The target is an acyltransferase from Staphylococcus haemolyticus, possibly a single domain of it, with this sequence: MGNNASIANHSTLISSDHTWEDKHKPIKYNKVVPKKIVIEDDVWIAAGVRILGGVKVSKRCVIGAGAVVNKDTEPNSLYVGVPIKKVKEIN

The site combines hydrophobic side chains and lysines on the target's strands with nearby loops and the end of the chain. The binder is a helical miniprotein of 91 residues, which starts as: SNMAFKISILIAILETILEIIEEGGDEEDIIQLSEIAEMITDSIQKDIKRKKLKKLAKEAKKMAKKLVKGDGVDTKEIESLLEGFQEVKNN

The predicted pose of the binder on its target:
């Protein structure tokens, strides 16, 4: 079977498809729009990470525990923080 | 392949922790990096055939546990681990 030899991830979850409805104004919004999350090969995602909808986590990235991934990542990179910031290139 | 990548991740983590300690950066980043280091060293120890790499991974995990607890770590310990992992990587 396939063998891109991905490192197992502790992927956690989340789309940001919740729309907080403004309770001070009636709004005709009754739909939540799902946003795809893309995780490329050889990504390592630590525990407690939240990945927002529409984000691409590029190949060979490592995402620190508890981080919030609010934007696309560069490949071959180590990210930490809430929200994420790049802290090192992985060579 | 997969082992070489795990070693590269640990080297990047250790270098980053050392930089943060020496330059006075954010200690929360150290905690996030140390939690990743625990997870990576656990993975290395499960797959290990090499006695020297197994010993290095155990020592790195012990160091990472101290940092997650908020305990101090001598930067000479980090430098020693880096030297060991770089030597194994170049082997």
């Amino acid at each position: 079977m396939g063998n891109n030899a991905s490192i197992a991830n502790h992927s956690t979850l989340i789309s940001s498809d919740h729309t907080w409805e403004d309770k001070h104004k009636p709004i005709k919004y009754n739909k939540v729009v799902p946003k795809k999350i893309v995780i490329e090969d050889d990504v390592w995602i630590a525990a407690g990470v939240r990945i927002l909808g529409g984000v691409k986590v590029s190949k060979r990235c490592v995402i620190g525990a508890g981080a919030v991934v609010n934007k696309d990542t560069e490949p071959n990179s180590l990210y930490v923080g809430v929200p994420i910031k790049k802290v090192k290139e992985i060579n | 392949s997969n082992m070489a990548f795990k070693i590269s991740i640990l080297i990047a983590i250790l270098e980053t922790i050392l930089e943060i300690i020496e330059e006075g950066g954010d200690e929360e980043d150290i905690i996030q990096l140390s939690e990743i280091a625990e997870m990576i060293t656990d993975s290395i120890q499960k797959d290990i055939k090499r006695k020297k790499l197994k010993k290095l991974a155990k020592e790195a995990k012990k160091m990472a546990k101290k940092l997650v607890k908020g305990d101090g770590v001598d930067t000479k310990e980090i430098e020693s681990l880096l030297e060991g992992f770089q030597e194994v990587k170049n082997n």

Binder helix 1 lies against target V62, V87, K88 and I90, while helix 2 reaches target W44, A65, L78, V80 and K85. All structures and binding outcomes here are predictions, with no affinity measurements behind them. Each step makes changes to the template, meaning the best binder so far.

Problem: What do I9F in helix 1 and D29L in helix 2 do to the starting design?

Solution: They are predicted to be severely damaging. Binder I9 rests on target V62 and I90, while binder D29 touches target V80 and forms a salt bridge with K85. The variant has no reliable bound model. Crowding by the ring and loss of the charge pair are both plausible causes. The template stays.

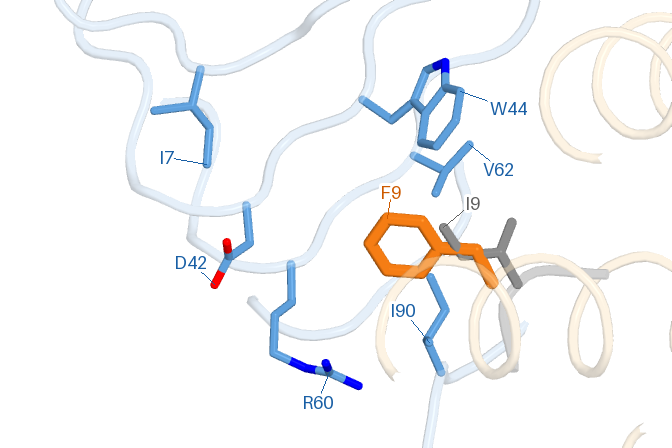
I9F, with the old side chain gray, the new one orange, and target residues including V62 and I90 blue. The close-ups each come from a single predicted structure, whose polar contacts are dashed; the text counts only contacts that most of the models share.

Problem: How does the binder fare with F5L and A12K, both in helix 1?

Solution: It is expected to be a much weaker binder and is set aside. Binder F5 sits against target I7, D42, R60 and I90, and binder A12 grazes target L78, K88, E89 and I90. The new contacts are uncertain, but leucine may cover less surface than the ring, and lysine may fit poorly so close to target K88.

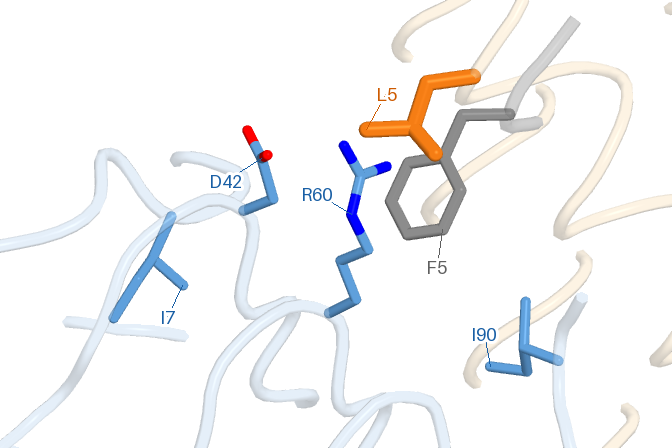
F5L beside target I7, D42, R60 and I90.

Problem: What follows from F5Y with Q32E in helix 2?

Solution: The variant is predicted to bind worse, so the template stands. Binder Y5 keeps target D42 and R60 and adds a hydrogen bond to the R60 backbone, but loses I7 and I90. Binder E32, like glutamine, touches target V80 and hydrogen bonds to the G81 backbone. The new bond may not repay the lost hydrophobic contact, though the added charge could also matter.

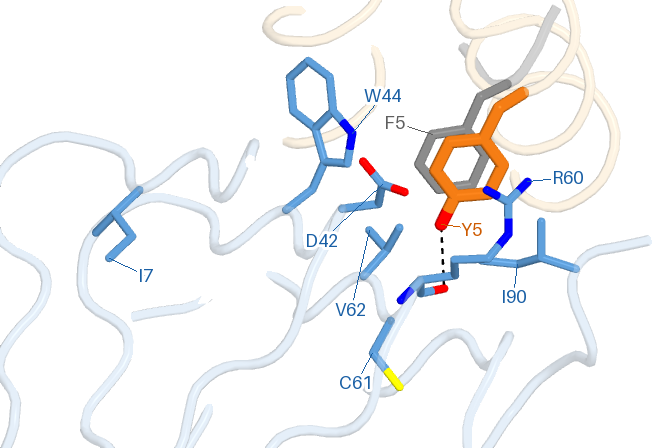
F5Y among target residues including I7, D42, R60 and I90.

Problem: What happens when F5T is paired with Q86K in helix 4?

Solution: The pair is expected to reduce affinity sharply and is dropped. No dependable placement emerges. Binder Q86 has no lasting target contact, so suspicion falls on threonine, probably too short to span target I7 and I90 as phenylalanine does.

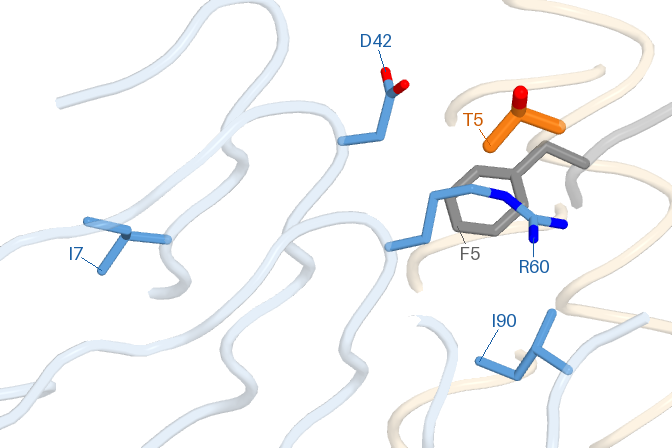
F5T with target I7, D42, R60 and I90.

Problem: How do F5D and Q32Y affect binding?

Solution: Binding is predicted to be far worse, and neither is kept. The bound arrangement is again uncertain. Aspartate would put a negative charge near target D42 in place of a hydrophobic ring, while tyrosine may be unable to reproduce the hydrogen bond from binder Q32 to target G81.

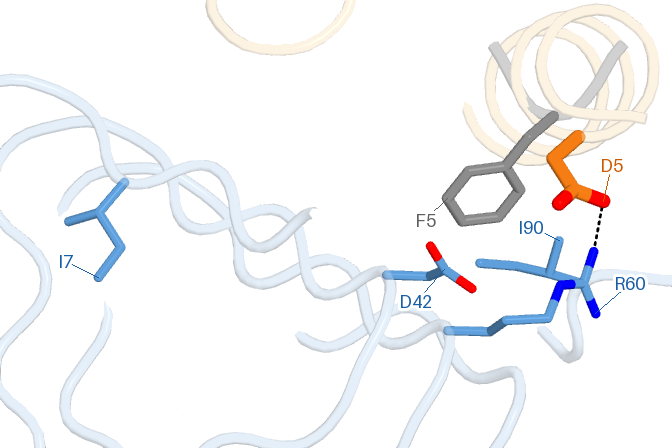
F5D near target I7, D42, R60 and I90.

Problem: What comes of A12E in helix 1 with D29W in helix 2?

Solution: This step is predicted to be highly damaging, leaving the template as it is. The variant cannot be placed with confidence. Glutamate may crowd the space beside target E89 and I90, and tryptophan cannot maintain the salt bridge to target K85.

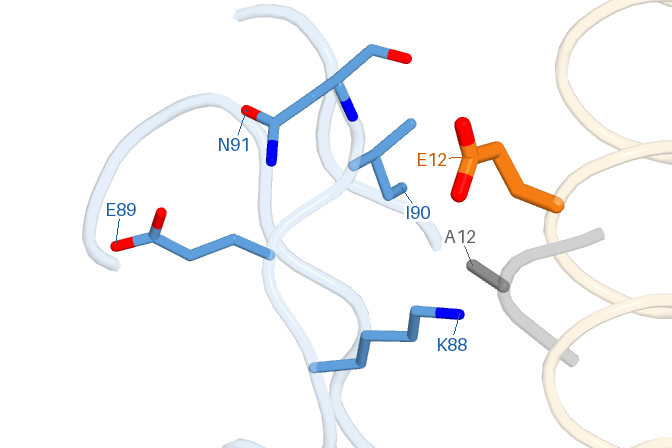
A12E beside target K88, E89, I90 and N91.

Problem: What is the effect of I40V in helix 2 together with Q86K?

Solution: The pair is predicted to be tolerated, with no clear gain, and is not adopted. Binder V40 still touches target W44, and position 86 stays out of contact. Binder M39 gains target A8, binder S43 gains target W44, and binder I36 trades target G64 for A46. The result supports the idea that F5T caused the earlier loss alongside Q86K.

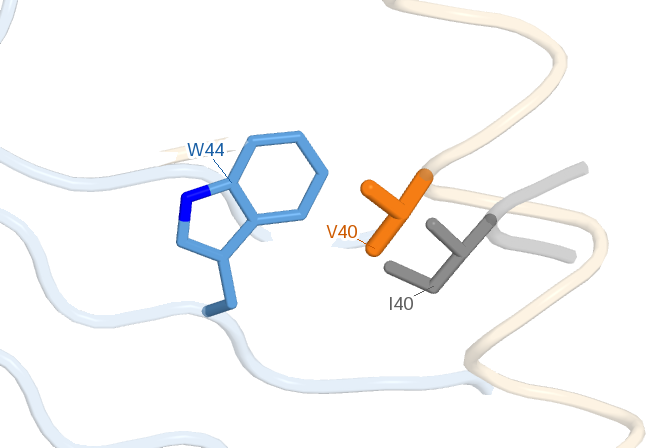
I40V next to target W44.

Problem: How does the design respond to T16A in helix 1 and I36A in helix 2?

Solution: It is predicted to bind better and becomes the template. Binder T16 leans on target V87, and binder I36 on target V62 and G64, whereas both alanines only brush the surface. However, binder A12 now settles against target I90, and binder Q32 gains a hydrogen bond from its backbone to that of target A65. Smaller side chains may let the helices seat more closely, though neither change can be credited alone.

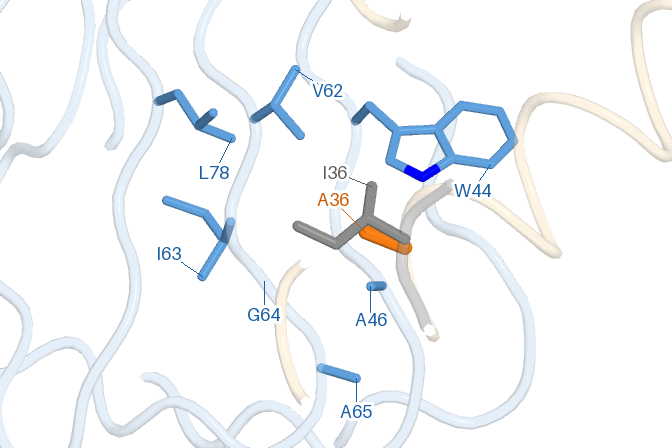
I36A with target residues including A46, V62, G64 and A65.

Problem: What do D29E in helix 2 and K54R in helix 3 do to this template?

Solution: They are expected to leave affinity about the same and are not carried forward. Binder E29 preserves the contact with target V80 and the salt bridge to K85, suggesting that either acid can serve. Position 54 has no steady target contact in either form.

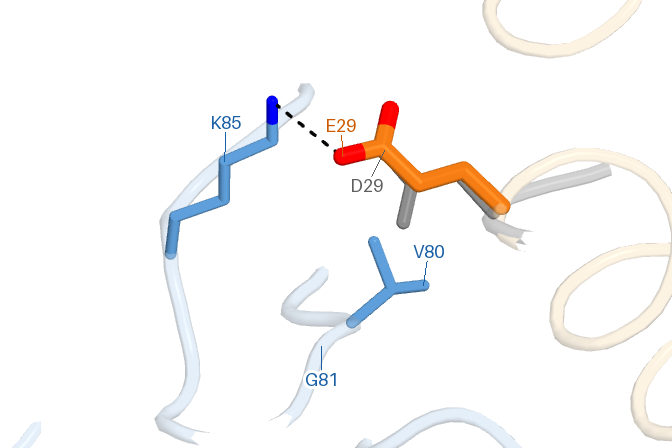
D29E beside target V80, G81 and K85.

Problem: What if D29E comes with E35Y, also in helix 2?

Solution: This variant is expected to be a far weaker binder and is discarded. Binder E29 again keeps its partners, and binder Y35 touches target A65 as glutamate does, but the hydrogen bond from binder K89 to the target N91 backbone disappears. Given the previous step, the bulky, uncharged tyrosine is the likelier cause, although its own contacts do not show why.

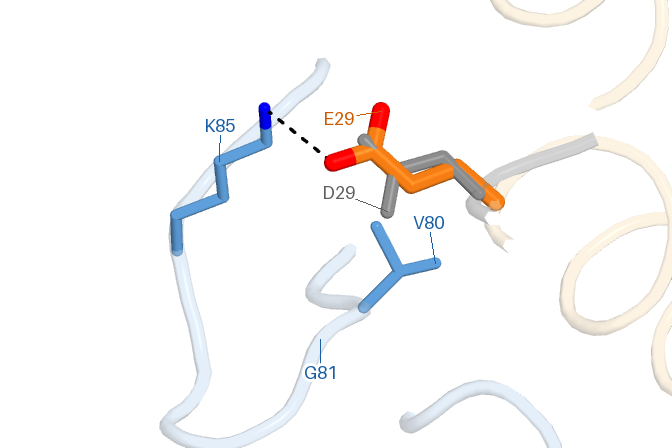
D29E with target V80, G81 and K85.

Problem: What results from I20M in helix 1 and D26N in the following loop?

Solution: The pair is expected to reduce affinity, so the template holds. Binder M20 reaches target V87, which isoleucine does not steadily touch, and position 26 remains off the interface. The contacts do not explain the decline, and an added contact is no guarantee of improvement.

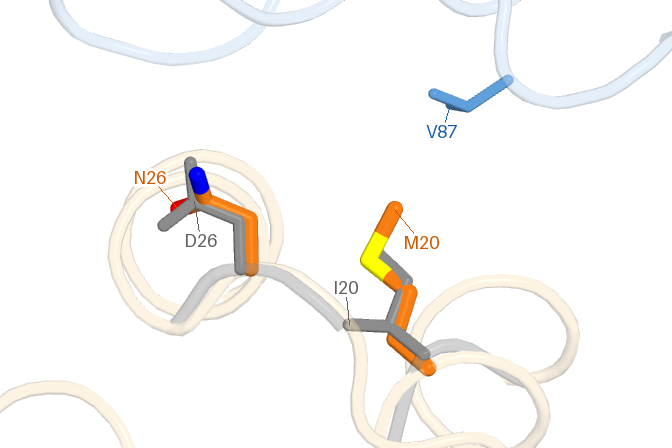
I20M and D26N, shown with target V87.

Problem: How do Q32M in helix 2 and K89R in helix 4 fare?

Solution: They are predicted to be strongly damaging and are not retained. Binder M32 keeps the backbone bond to target A65 and rests on A65, V80 and G81, but lacks the amide and loses the hydrogen bond to G81. Binder R89 only grazes target N91, where lysine makes a hydrogen bond. Binder I9 and A12 also lose target I90, so the missing polar links may help position the whole binder.

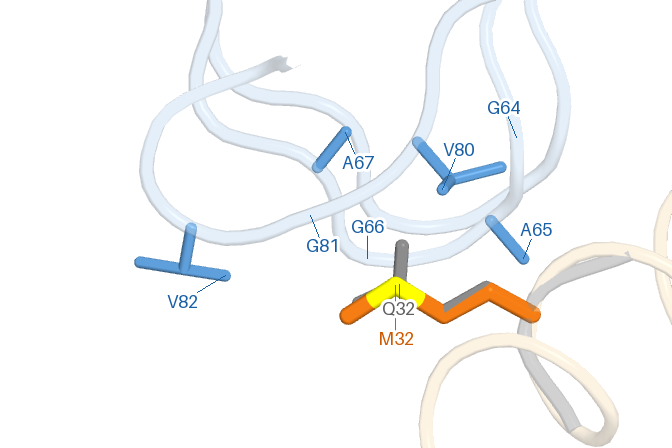
Q32M among target residues including A65, V80 and G81.

Problem: What is the outcome of A12I and E19Y, both in helix 1?

Solution: The variant is predicted to bind much worse, and the template is unchanged. Binder A12 fits against target I90, and binder E19 forms a salt bridge with target K88. No trustworthy complex emerges for the variant. Branched isoleucine may be too large, consistent with the lysine and glutamate variants at position 12, but tyrosine also removes a charge pair.

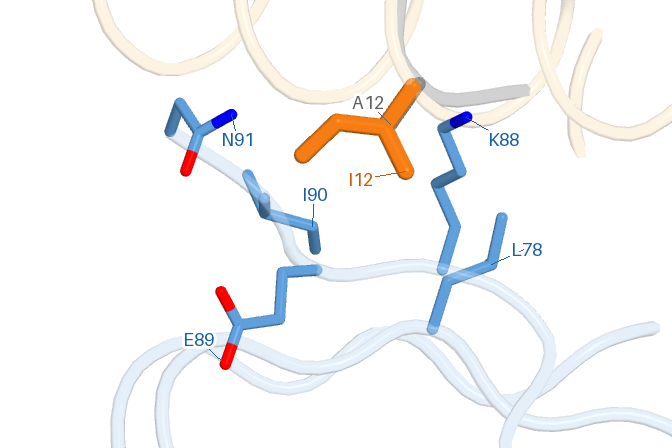
A12I laid onto the template's pose, near target L78, K88 and I90.

Problem: What happens with K6R in helix 1 and E83K in helix 4?

Solution: Together they are expected to enhance affinity greatly, and the variant becomes the template. Binder K6 has no steady partner, whereas R6 lies against target W44. Arginine's flat, positively charged end suits an aromatic ring, which may explain the gain. Position 83 makes no lasting contact before or after, but its charge reversal could contribute indirectly.

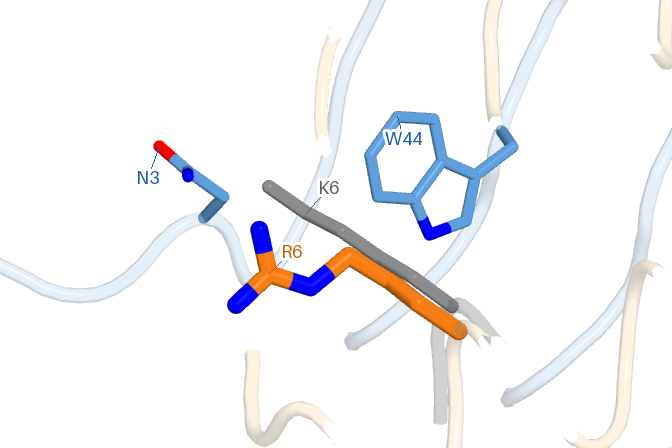
K6R beside target N3 and W44.

Problem: How does this template take I40V with K52R in helix 3?

Solution: The result is expected to be a much weaker binder and is not kept. Binder V40 retains target W44, position 52 stays out of contact, and binder M39 gains target A8. These contacts leave the loss unexplained. Both the template and the accompanying change differ from the earlier, tolerated I40V step, so either could matter.

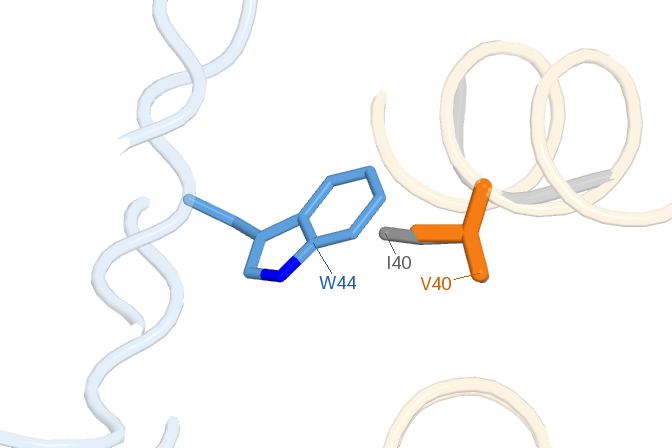
I40V with target W44.

Problem: What do the binder loop changes D26S and D71N bring?

Solution: They are predicted to be very damaging, and the template remains. Neither position steadily touches the target in either form, yet binder R6 loses target W44 and binder M39 loses target I45. Removing the two aspartates may act indirectly, through loop shape or overall charge.

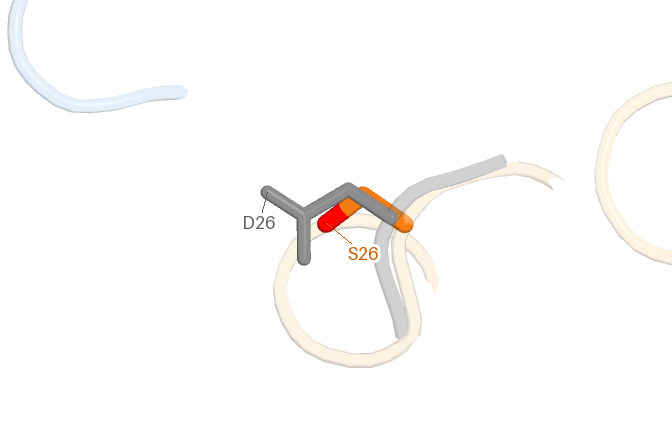
D26S, with no target residue close enough to be drawn.

Problem: What follows from A16T in helix 1 and M39A in helix 2?

Solution: The variant is predicted to bind far worse and is set aside. Restored binder T16 regains firm contact with target V87. Binder M39 covers target W44, I45 and A46, whereas alanine scarcely reaches W44. Binder I9 and A12 also lose target I90. Alanine may leave a hydrophobic gap while threonine props helix 1 away, but their effects cannot be separated.

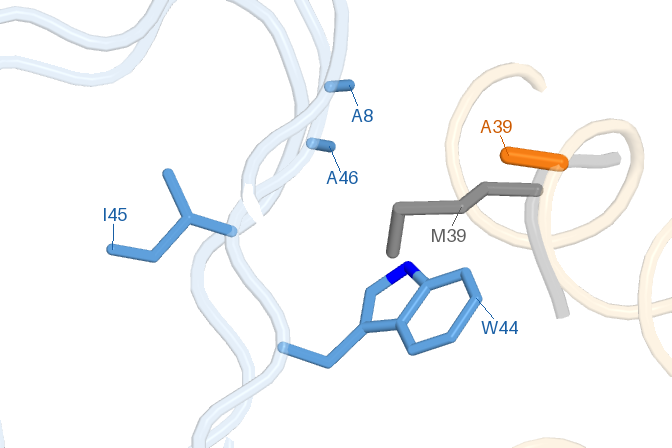
M39A near target A8, W44, I45 and A46.

The best design overall carries K6R, T16A, I36A and E83K. It has a confidently modelled interface and is predicted to bind far better than the start. Its sequence is: SNMAFRISILIAILEAILEIIEEGGDEEDIIQLSEAAEMITDSIQKDIKRKKLKKLAKEAKKMAKKLVKGDGVDTKEIESLLKGFQEVKNN

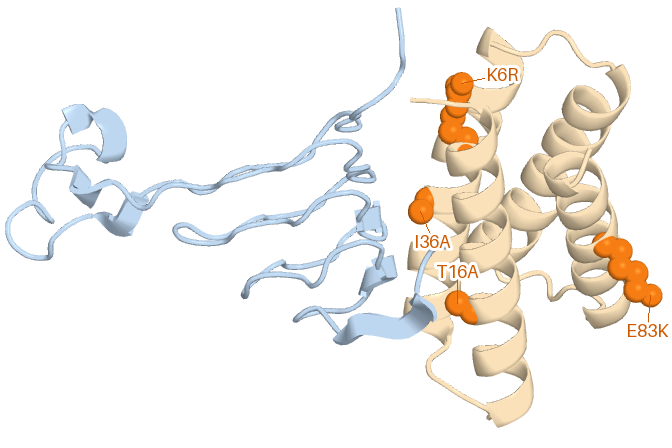
The whole final complex, with the target pale blue, the binder pale orange and side chains that differ from the start as orange spheres.

The predictions favor a binder that lays two helices closely across this target's hydrophobic surface. On helix 1, that means phenylalanine at position 5 against target R60 and I90, isoleucine at 9 against target W44, V62 and I90, and arginine at 6 on target W44, a change tested only with E83K. On helix 2, binder L33 covers target L78 and V80, while binder M39 and I40 supply hydrophobic contact around target W44. Small alanines at binder positions 12, 16 and 36 appear to allow the close fit.

The favored polar contacts are glutamine at binder position 32, hydrogen bonded to the target backbone, acids at 15 and 19 facing target K88, and either acid at 29 facing target K85. The predictions argue against replacing binder F5 or Q32, enlarging A12, shortening M39, putting tyrosine at 35, or removing the salt bridges or the loop aspartates at 26 and 71. Because the changes come in pairs, each preference for a single position remains an inference.